Researcher: The target is a squalene cyclase N-terminal domain-containing protein from a marine sediment metagenome.

Target sequence: MKALLDLLTERQRQSGMWSADHDDGHTSQDWDRFIRCRLDEFYSDNPGGGTTPERRRRELMIHIAALALAALEADDRGGLAMRT

Starting antibody Fv, numbered sequentially along each chain: VH: QVQLQESGPGLVKPSETLSLTCTVSGGSISGMFIAWGWIRQPPGKGLEWIGSIFYFGITYYNPSLKSRVTISVDTSKNQFSLKMNSMTAADTAVYYCARELIVSMGDDPGDSTSFFDYWGQGTLVTVSS VL: QSALTQPPSVSGAPGQRVAISCTGSSATIGEHNYVHWYQQLPRTAPKLLIYGGSIRASGVPDRFSGSQSGTSASLVITGLQPEDEADYFCQSLDTSKDAIVFGTGTKVTVL

Computed backbone of the complex, before any changes:
Amino acid sequence: MKALLDLLTERQRQSGMWSADHDDGHTSQDWDRFIRCRLDEFYSDNPGGGTTPERRRRELMIHIAALALAALEADDRGGLAMRT
Amino acid sequence: QVQLQESGPGLVKPSETLSLTCTVSGGSISGMFIAWGWIRQPPGKGLEWIGSIFYFGITYYNPSLKSRVTISVDTSKNQFSLKMNSMTAADTAVYYCARELIVSMGDDPGDSTSFFDYWGQGTLVTVSS
Amino acid sequence: QSALTQPPSVSGAPGQRVAISCTGSSATIGEHNYVHWYQQLPRTAPKLLIYGGSIRASGVPDRFSGSQSGTSASLVITGLQPEDEADYFCQSLDTSKDAIVFGTGTKVTVL
């Protein structure tokens, strides 16, 4: 339950920041790069303070899952196909 | 205005299956940030969550009831339903359907919560021989 | 047993302040696990009062307030009125069970 709620609300937050037109401007390689970028930031030599490593990892997984969902939504609209 | 109404038999024999339907009016059952819940209350006692369903079919159940509960949705009828097998006298209660609203409380991932903002009026189900 | 414990009853005279506790655990109440409150008048369905620990639902008077800290939450009614005589339930998510849980309930009596 909690995992699905977290995914849905993170995806909503991202769609409030980025339009469908913005997301449709990305290639499949761009979405791959966004996910790799989030992984790299997590394993940086300054991972941030104030939360536990377990909480930080959960937040990362939710963020990555929402990025993957955004990529699938863009694919359904034909955005990825329009770029290839 | 969204309204919920429970319907089904008020009397169930021991060992039989309860079947209830909730009809949603004044709004669509198909909301991404909405789940649909069943909650029961034995007379003079507290509230017990039975389970919730999203319009796309994902369900969550109270672990203590999961083995005998099925919740389903029919988006074409704007309805969701409860089936509960093997009813006993302990299952005598008022049964409510409710809308579960899902929100984010902050800017951080993983800060989601849900609560029941609209309730049906409830239907009493008595289990008696 | 409920994972959220409330006192069975509290009472106060009109105009007084009453507080209802909701005691949980690290699995039910915390920084990212919010408490909601419901009022149930006699022979009626529950009604949402407070969500997200402290946010009043639409149409709820400002004499109702909520807070949470650690593994506990509180509902406070100031300026207690006769119509506030009802049962009150807290609710959260038990993350250890992946299940919605309601508190044991508190009857508020207006003297």
């Amino acid at each position: 339950m909690k995992a699905l709620l977290d995914l849905l609300t993170e995806r909503q937050r991202q769609s409030g920041m980025w339009s469908a037109d913005h997301d449709d401007g990305h290639t499949s390689q761009d979405w791959d790069r966004f996910i790799r970028c989030r992984l790299d930031e997590f394993y940086s030599d300054n991972p941030g303070g104030g939360t536990t490593p377990e909480r930080r990892r959960r937040e990362l997984m939710i963020h990555i899952a929402a990025l993957a969902l955004a990529a699938l939504e863009a694919d359904d609209r034909g955005g990825l196909a329009m770029r290839t | 205005q969204v309204q919920l109404q429970e319907s089904g038999p008020g009397l169930v024999k021991p060992s039989e299956t309860l079947s209830l339907t909730c009809t949603v009016s004044g709004g669509s059952i198909s909301g991404m940030f909405i789940a649909w819940g069943w909650i029961r209350q034995p007379p003079g006692k507290g509230l017990e969550w039975i389970g919730s369903i999203f319009y796309f079919g994902i369900t969550y159940y109270n672990p203590s009831l999961k083995s005998r509960v099925t919740i389903s949705v029919d988006t074409s009828k704007n309805q969701f339903s409860l089936k509960m097998n093997s009813m006993t006298a302990a299952d005598t209660a008022v049964y409510y359907c409710a809308r579960e609203l899902i929100v984010s409380m902050g800017d951080d991932p993983g800060d989601s919560t849900s609560f029941f903002d609209y309730w049906g009026q409830g239907t009493l189900v008595t289990v008696s021989s | 047993q409920s994972a959220l414990t409330q006192p069975p009853s509290v009472s106060g005279a009109p105009g007084q302040r009453v507080a209802i506790s909701c005691t949980g655990s690290s699995a039910t109440i915390g920084e990212h696990n919010y408490v909601h409150w419901y009022q149930q008048l006699p022979r009626t369905a529950p009604k949402l009062l407070i969500y997200g620990g402290s946010i009043r639902a639409s149409g709820v008077p400002d004499r109702f307030s909520g807070s949470q800290s650690g593994t506990s939450a509180s509902l406070v009614i100031t300026g207690l009125q006769p119509e506030d005589e009802a049962d009150y339930f807290c609710q959260s998510l038990d993350t250890s069970k992946d299940a919605i849980v309601f508190g044991t309930g508190t009857k508020v009596t207006v003297l």

Modeller: All structures and binding effects here are model predictions, and experiments might show something different.

Researcher: What happens with heavy D111Y + light D98L?

Modeller: That variant scores far below the starting design. Light Asp98 in CDR-L3 originally hydrogen-bonds to the backbone of target Met1 and Lys2, while heavy Asp111 in CDR-H3 only grazes the target. The variant has no reliable placement. Leucine's side chain cannot make those bonds, but either swap could be responsible.

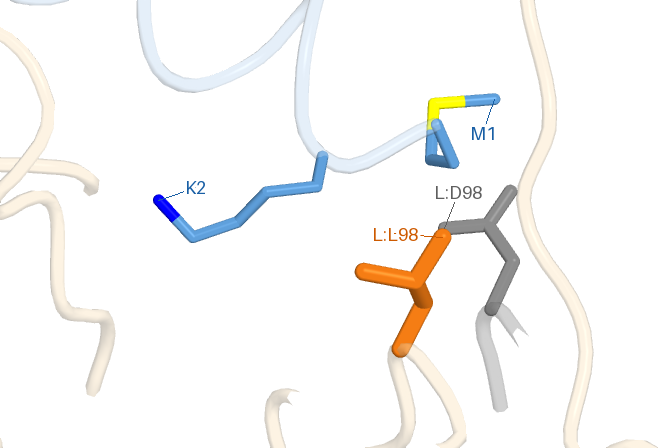
Light D98L beside target Met1 and Lys2, with the old side chain gray, the new one orange and target residues blue. Only one of the repeated predictions is pictured each time, with dashes for its possible hydrogen bonds; a bond that most other predictions lack is treated as absent in the text.

Researcher: And heavy F54I + light I100L?

Modeller: It scores level with the start, which remains the running best. In CDR-H2, heavy Phe54 rests against target Leu4 and Leu8, which the smaller isoleucine hardly reaches. Light Leu100 covers target Met1 as isoleucine did, and light Leu93 joins it, possibly offsetting the loss.

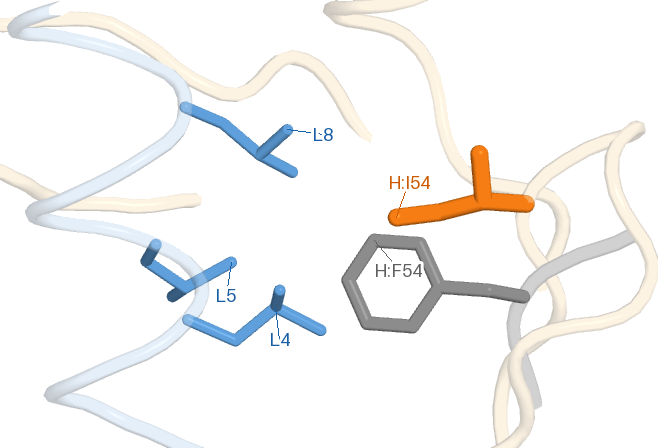
Heavy F54I with target Leu4, Leu5 and Leu8.

Researcher: What about heavy D107S alone?

Modeller: The calculation is essentially indifferent. Aspartate and serine both just brush target Arg13, so the charge at this CDR-H3 position seems to contribute little.

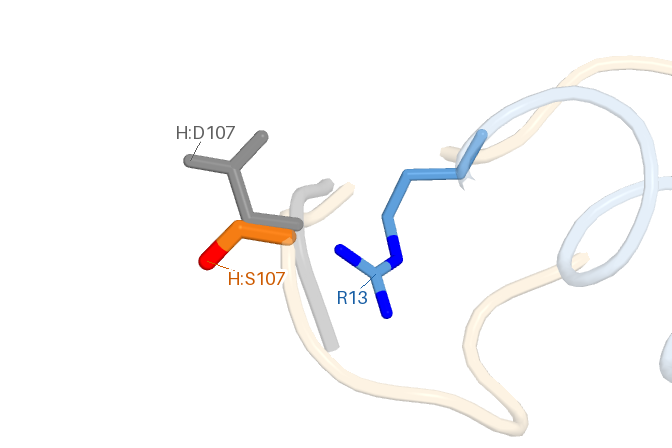
Heavy D107S near target Arg13.

Researcher: How does heavy I58V + light H32W fare?

Modeller: It scores about the same as the start. Heavy Val58 largely lets go of target Leu4. In CDR-L1, tryptophan gives up histidine's hydrogen bond to target Arg55 but lies against both Arg55 and Arg58. Target Arg55 also trades its bonds to the backbone of heavy Pro109 and Gly110 for a salt bridge with heavy Asp111. The gains and losses may cancel.

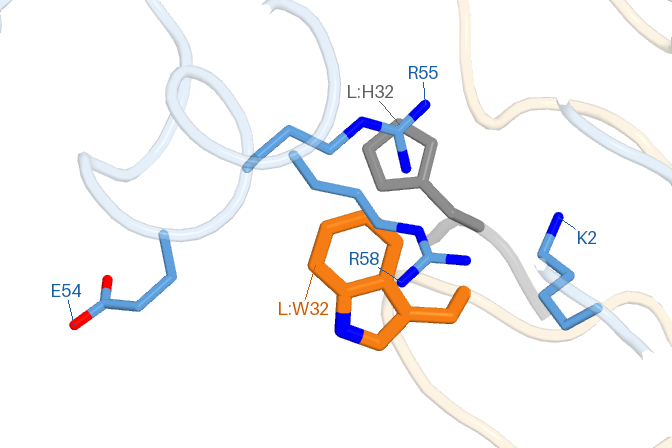
Light H32W with target Lys2, Glu54, Arg55 and Arg58, the old binder overlaid on the new pose.

Researcher: What does heavy P109L + G110F do?

Modeller: It is predicted to destabilize the complex. In the starting CDR-H3, Pro109 nestles against target Glu10, Glu59 and Ile62. Its backbone bonds to target Arg55, and that of Gly110 to Lys2 and Arg55. The variant cannot be placed with confidence. Proline restricts a backbone and glycine permits unusual angles, so replacing both may disturb the loop's shape.

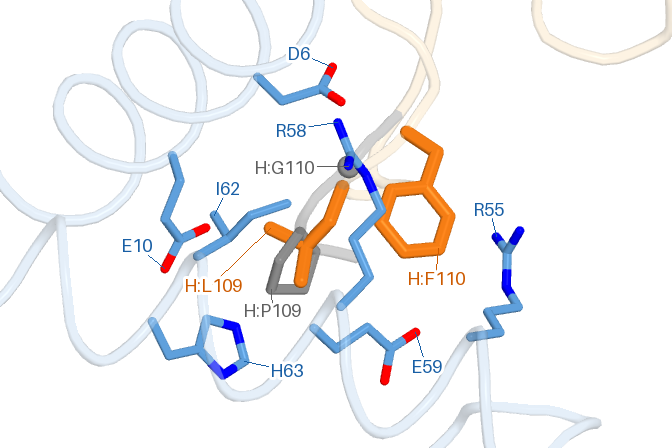
Heavy P109L + G110F among target Asp6, Glu10, Arg55, Glu59 and Ile62.

Researcher: And heavy F56L + V103P?

Modeller: This variant scores above the start and becomes the running best. Heavy position 56 has no consistent target contact with either side chain, and Pro103 skims target Thr9, as valine did, along with Gln12. Elsewhere, heavy Met32 gains target Glu73, heavy Phe33 gains Arg11, and heavy Phe54 exchanges Leu8 for Met1. The effect may be indirect, and neither swap can be singled out.

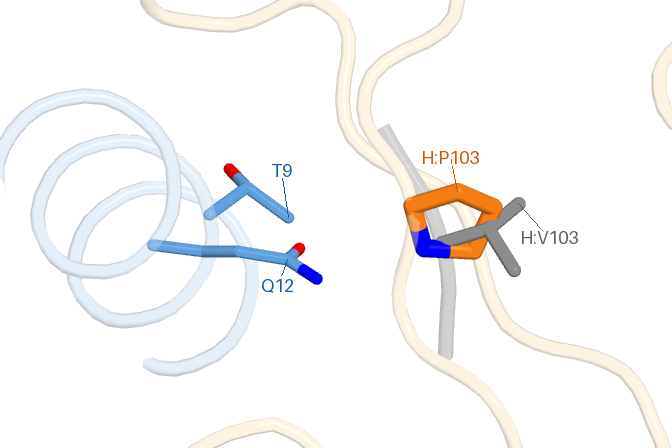
Heavy V103P near target Thr9 and Gln12.

Researcher: On that background, what about light D98F?

Modeller: It is far less likely to bind, by the model. The aspartate sits against target Met1 and hydrogen-bonds to its backbone, whereas phenylalanine leaves no trustworthy pose. Together with the earlier variant carrying leucine here, this suggests that the target's N-terminus needs a polar partner more than hydrophobic bulk.

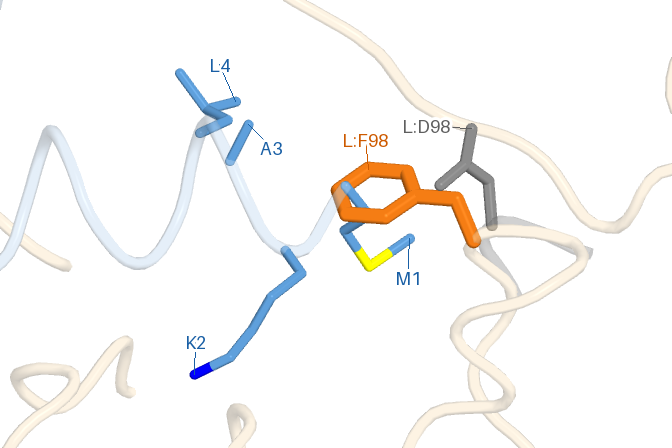
Light D98F beside target Met1, Lys2, Ala3 and Leu4, the variant overlaid on the earlier design's pose.

Researcher: What comes of heavy I58K + P109I?

Modeller: The calculation strongly disfavors it. Heavy Ile58 had covered target Leu4, and heavy Pro109 had fitted against target Glu59 and Ile62. The variant's position is too uncertain to read contacts from. A charge beside leucine could be costly, as could losing proline's constraint on the loop.

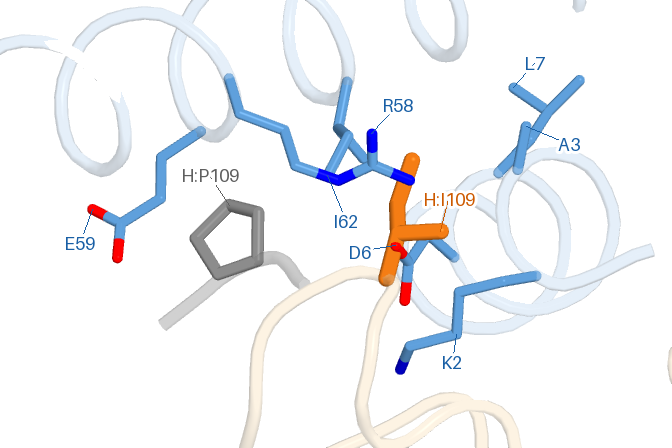
Heavy P109I near target Asp6, Arg58, Glu59 and Ile62, the variant overlaid on the earlier design's pose.

Researcher: How about heavy F33D + S104N?

Modeller: It scores far above the running best and replaces it. In CDR-H1, Asp33 retains only target Gln12 from phenylalanine's contacts with Leu8, Arg11 and Gln12. Heavy Asn104 reaches target Thr9, which serine no longer held, and heavy Ser112 gains hydrogen bonds to Thr9 and the backbone of Leu5. CDR-H3 may sit better along this helix, though the two swaps' contributions cannot be separated.

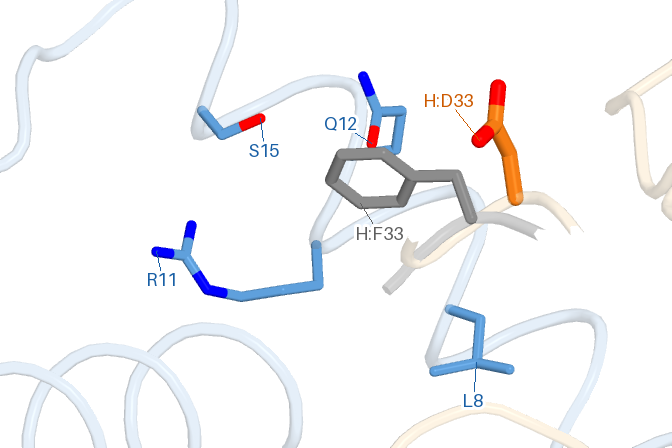
Heavy F33D with target Leu8, Arg11, Gln12 and Ser15.

Researcher: What is the result of heavy Y60T + S112A?

Modeller: It is predicted to destabilize the complex greatly. Heavy Thr60 keeps target Met1 but loses tyrosine's reach to Leu4. Heavy Ala112 still touches target Leu5 and Asp6 and bonds through its backbone, but lacks the hydroxyl that bonded to Asp6, Thr9 and the Leu5 backbone. Either loss could matter, and new bonds elsewhere apparently fail to compensate.

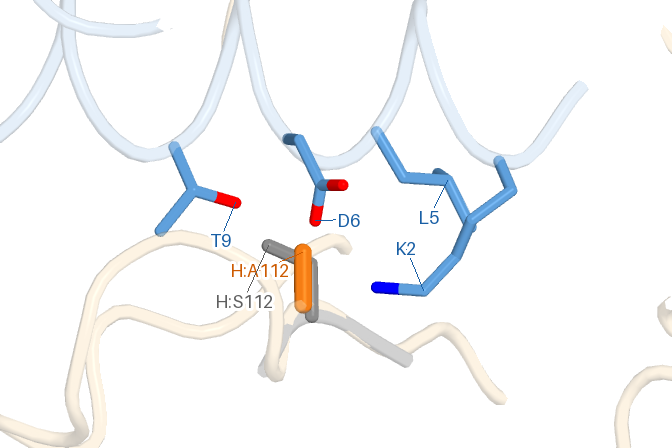
Heavy S112A with target Lys2, Leu5, Asp6 and Thr9.

Researcher: And heavy Y55A by itself?

Modeller: That scores far below the running best. This CDR-H2 tyrosine lies against target Leu8 and hydrogen-bonds to Glu73, and alanine holds neither. Heavy Ser112 also loses its bonds to target Leu5 and Thr9. Tyrosine probably suits the spot because its ring covers a hydrophobic side chain while its hydroxyl meets an acidic one.

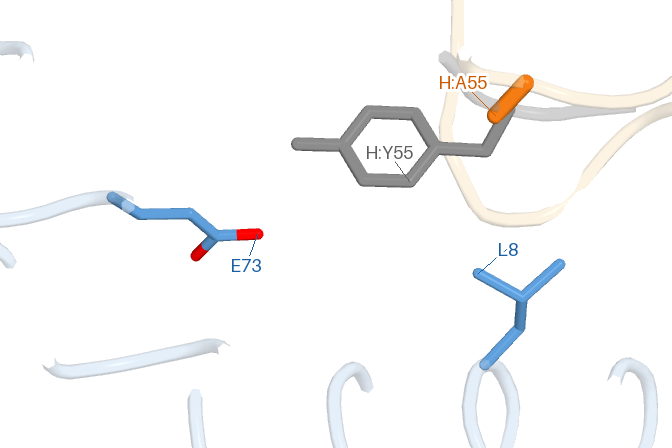
Heavy Y55A with target Leu8 and Glu73.

Researcher: What about heavy P103V, restoring the original residue?

Modeller: The calculation favors it, making it the running best. Valine, like proline, only grazes target Thr9. However, heavy Ile102 now meets Thr9, heavy Asp108 meets target Gly49, and the heavy Asp111 backbone bonds to target Asp6, while light His32 loses its bond to Arg55. The loop may settle better without proline here. The earlier paired gain could have come from heavy F56L, or proline may have suited only that background.

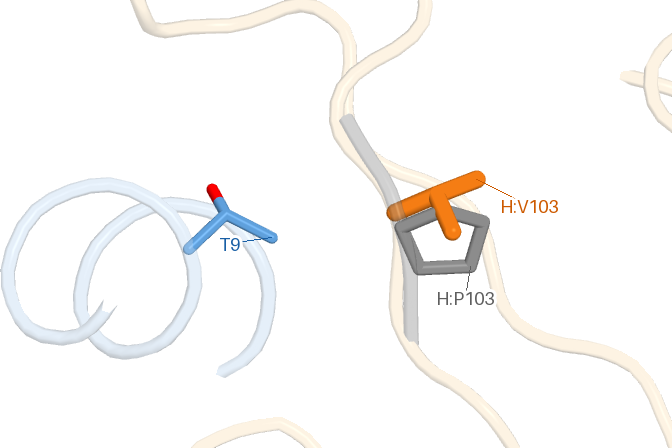
Heavy P103V near target Thr9.

Researcher: How does heavy I102H + V103F compare?

Modeller: By the model, it is much less likely to bind. Heavy His102 keeps target Leu5 but loses Thr9, and Phe103 adds bulk with hardly any contact. Heavy Asn104 also leaves Thr9, and heavy Phe54 leaves target Leu8. Larger rings may unsettle the fit along the helix, but the responsible swap is unclear.

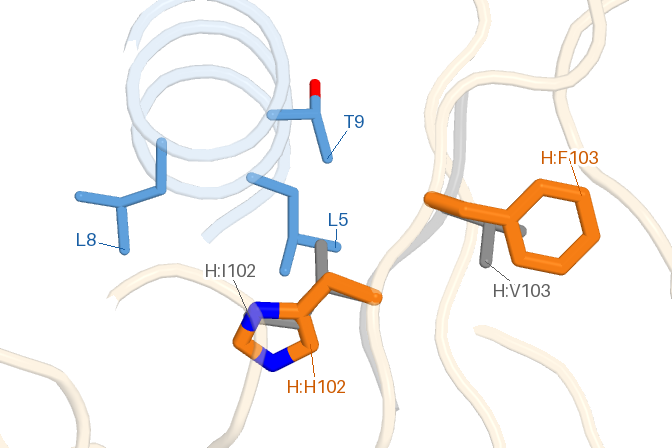
Heavy I102H + V103F with target Leu5, Leu8 and Thr9.

Researcher: And light H32Y?

Modeller: It scores on a par with the running best. Tyrosine leans on target Arg55 just as histidine does, so either ring seems adequate.

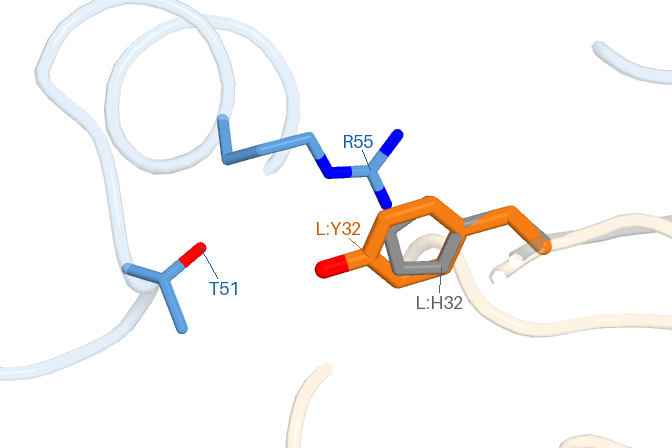
Light H32Y near target Thr51 and Arg55.

Researcher: What does heavy D108L change?

Modeller: Predicted stability is about the same. Leucine keeps the contact with target Glu59 and removes the like-charge pairing, but loses Gly49. Any repulsion from the aspartate may be mild, or its relief offset by the lost contact.

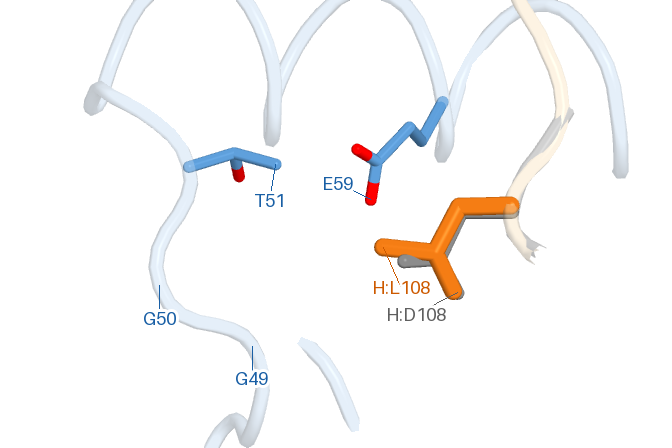
Heavy D108L near target Gly49, Gly50, Thr51 and Glu59.

Researcher: And heavy D33G + D108R?

Modeller: The calculation has no real preference between this and the running best. Heavy Arg108 forms a salt bridge with target Glu59 but loses Gly49, while heavy Gly33 nearly loses target Gln12. These changes may cancel, or the bridge may be worth little, as is common where water competes for charges.

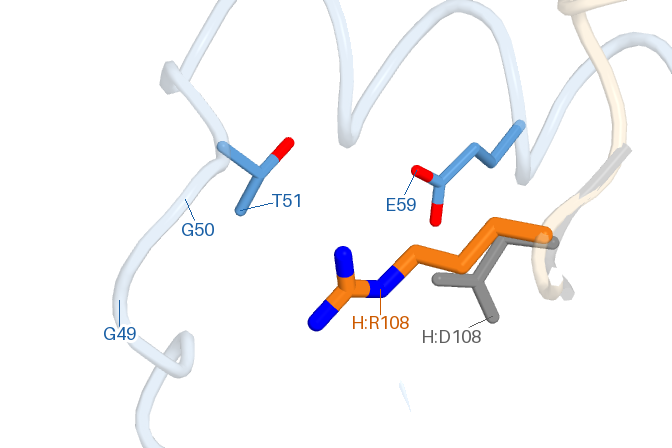
Heavy D108R near target Gly49, Gly50, Thr51 and Glu59.

Researcher: What about heavy G110D + light H32Y?

Modeller: It scores below the running best. Heavy Asp110 keeps the backbone bond to target Lys2 and replaces the one to Arg55 with a salt bridge, but sits near the negative Glu59. Light Tyr32 now hydrogen-bonds to Arg55. Since light H32Y alone was neutral, heavy G110D is the likelier cause, perhaps through repulsion or the loss of glycine's backbone freedom.

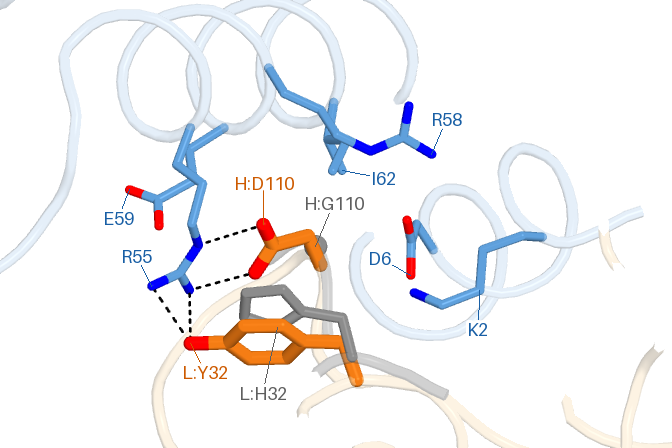
Heavy G110D + light H32Y with target Lys2, Asp6, Arg55 and Glu59.

Researcher: Which design is best overall?

Modeller: The one carrying heavy F33D + F56L + S104N, with heavy Val103 restored and the light chain unchanged. It scores far above the start and has a confidently predicted interface.

Final sequence: VH: QVQLQESGPGLVKPSETLSLTCTVSGGSISGMDIAWGWIRQPPGKGLEWIGSIFYLGITYYNPSLKSRVTISVDTSKNQFSLKMNSMTAADTAVYYCARELIVNMGDDPGDSTSFFDYWGQGTLVTVSS VL: QSALTQPPSVSGAPGQRVAISCTGSSATIGEHNYVHWYQQLPRTAPKLLIYGGSIRASGVPDRFSGSQSGTSASLVITGLQPEDEADYFCQSLDTSKDAIVFGTGTKVTVL

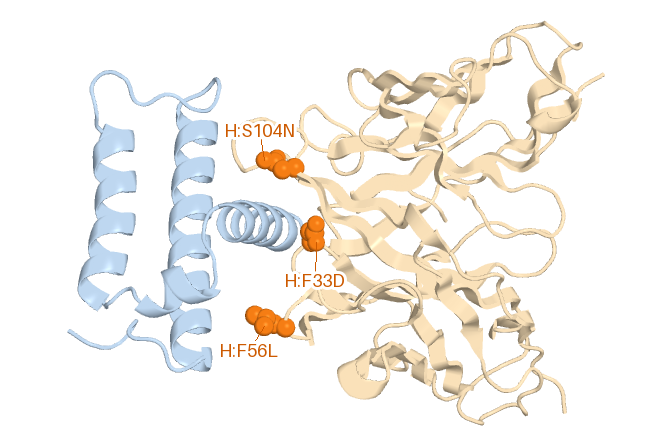
The final complex, with the target pale blue, the binder pale orange and side chains that differ from the start as orange spheres.

Researcher: What does this target want from a binder?

Modeller: The predictions favor hydrophobic cover for target Met1, Leu4, Leu5 and Leu8, supplied by heavy Trp49, Phe54, Ile58, Tyr60 and Ile102 and light Leu93 and Ile100, with well-placed polar groups alongside. Single swaps give the clearest support to heavy Tyr55, spanning target Leu8 and Glu73, and light Asp98, bonding to the Met1 backbone.

Paired swaps suggest keeping heavy Ser112's hydroxyl at target Asp6 and Thr9, and heavy Pro109 and Gly110 against the helix carrying Arg55 and Glu59. Polar heavy Asp33 and Asn104 are favored together, as is valine over proline at heavy 103 alongside them. Heavy 107 and 108 and light 32 tolerate change with no predicted gain.

The calculation disfavors hydrophobic bulk at light 98, trimming heavy Tyr55, paired rings at heavy 102 and 103, and the variants replacing heavy Pro109 or Gly110. An added salt bridge is no guarantee of better predicted binding.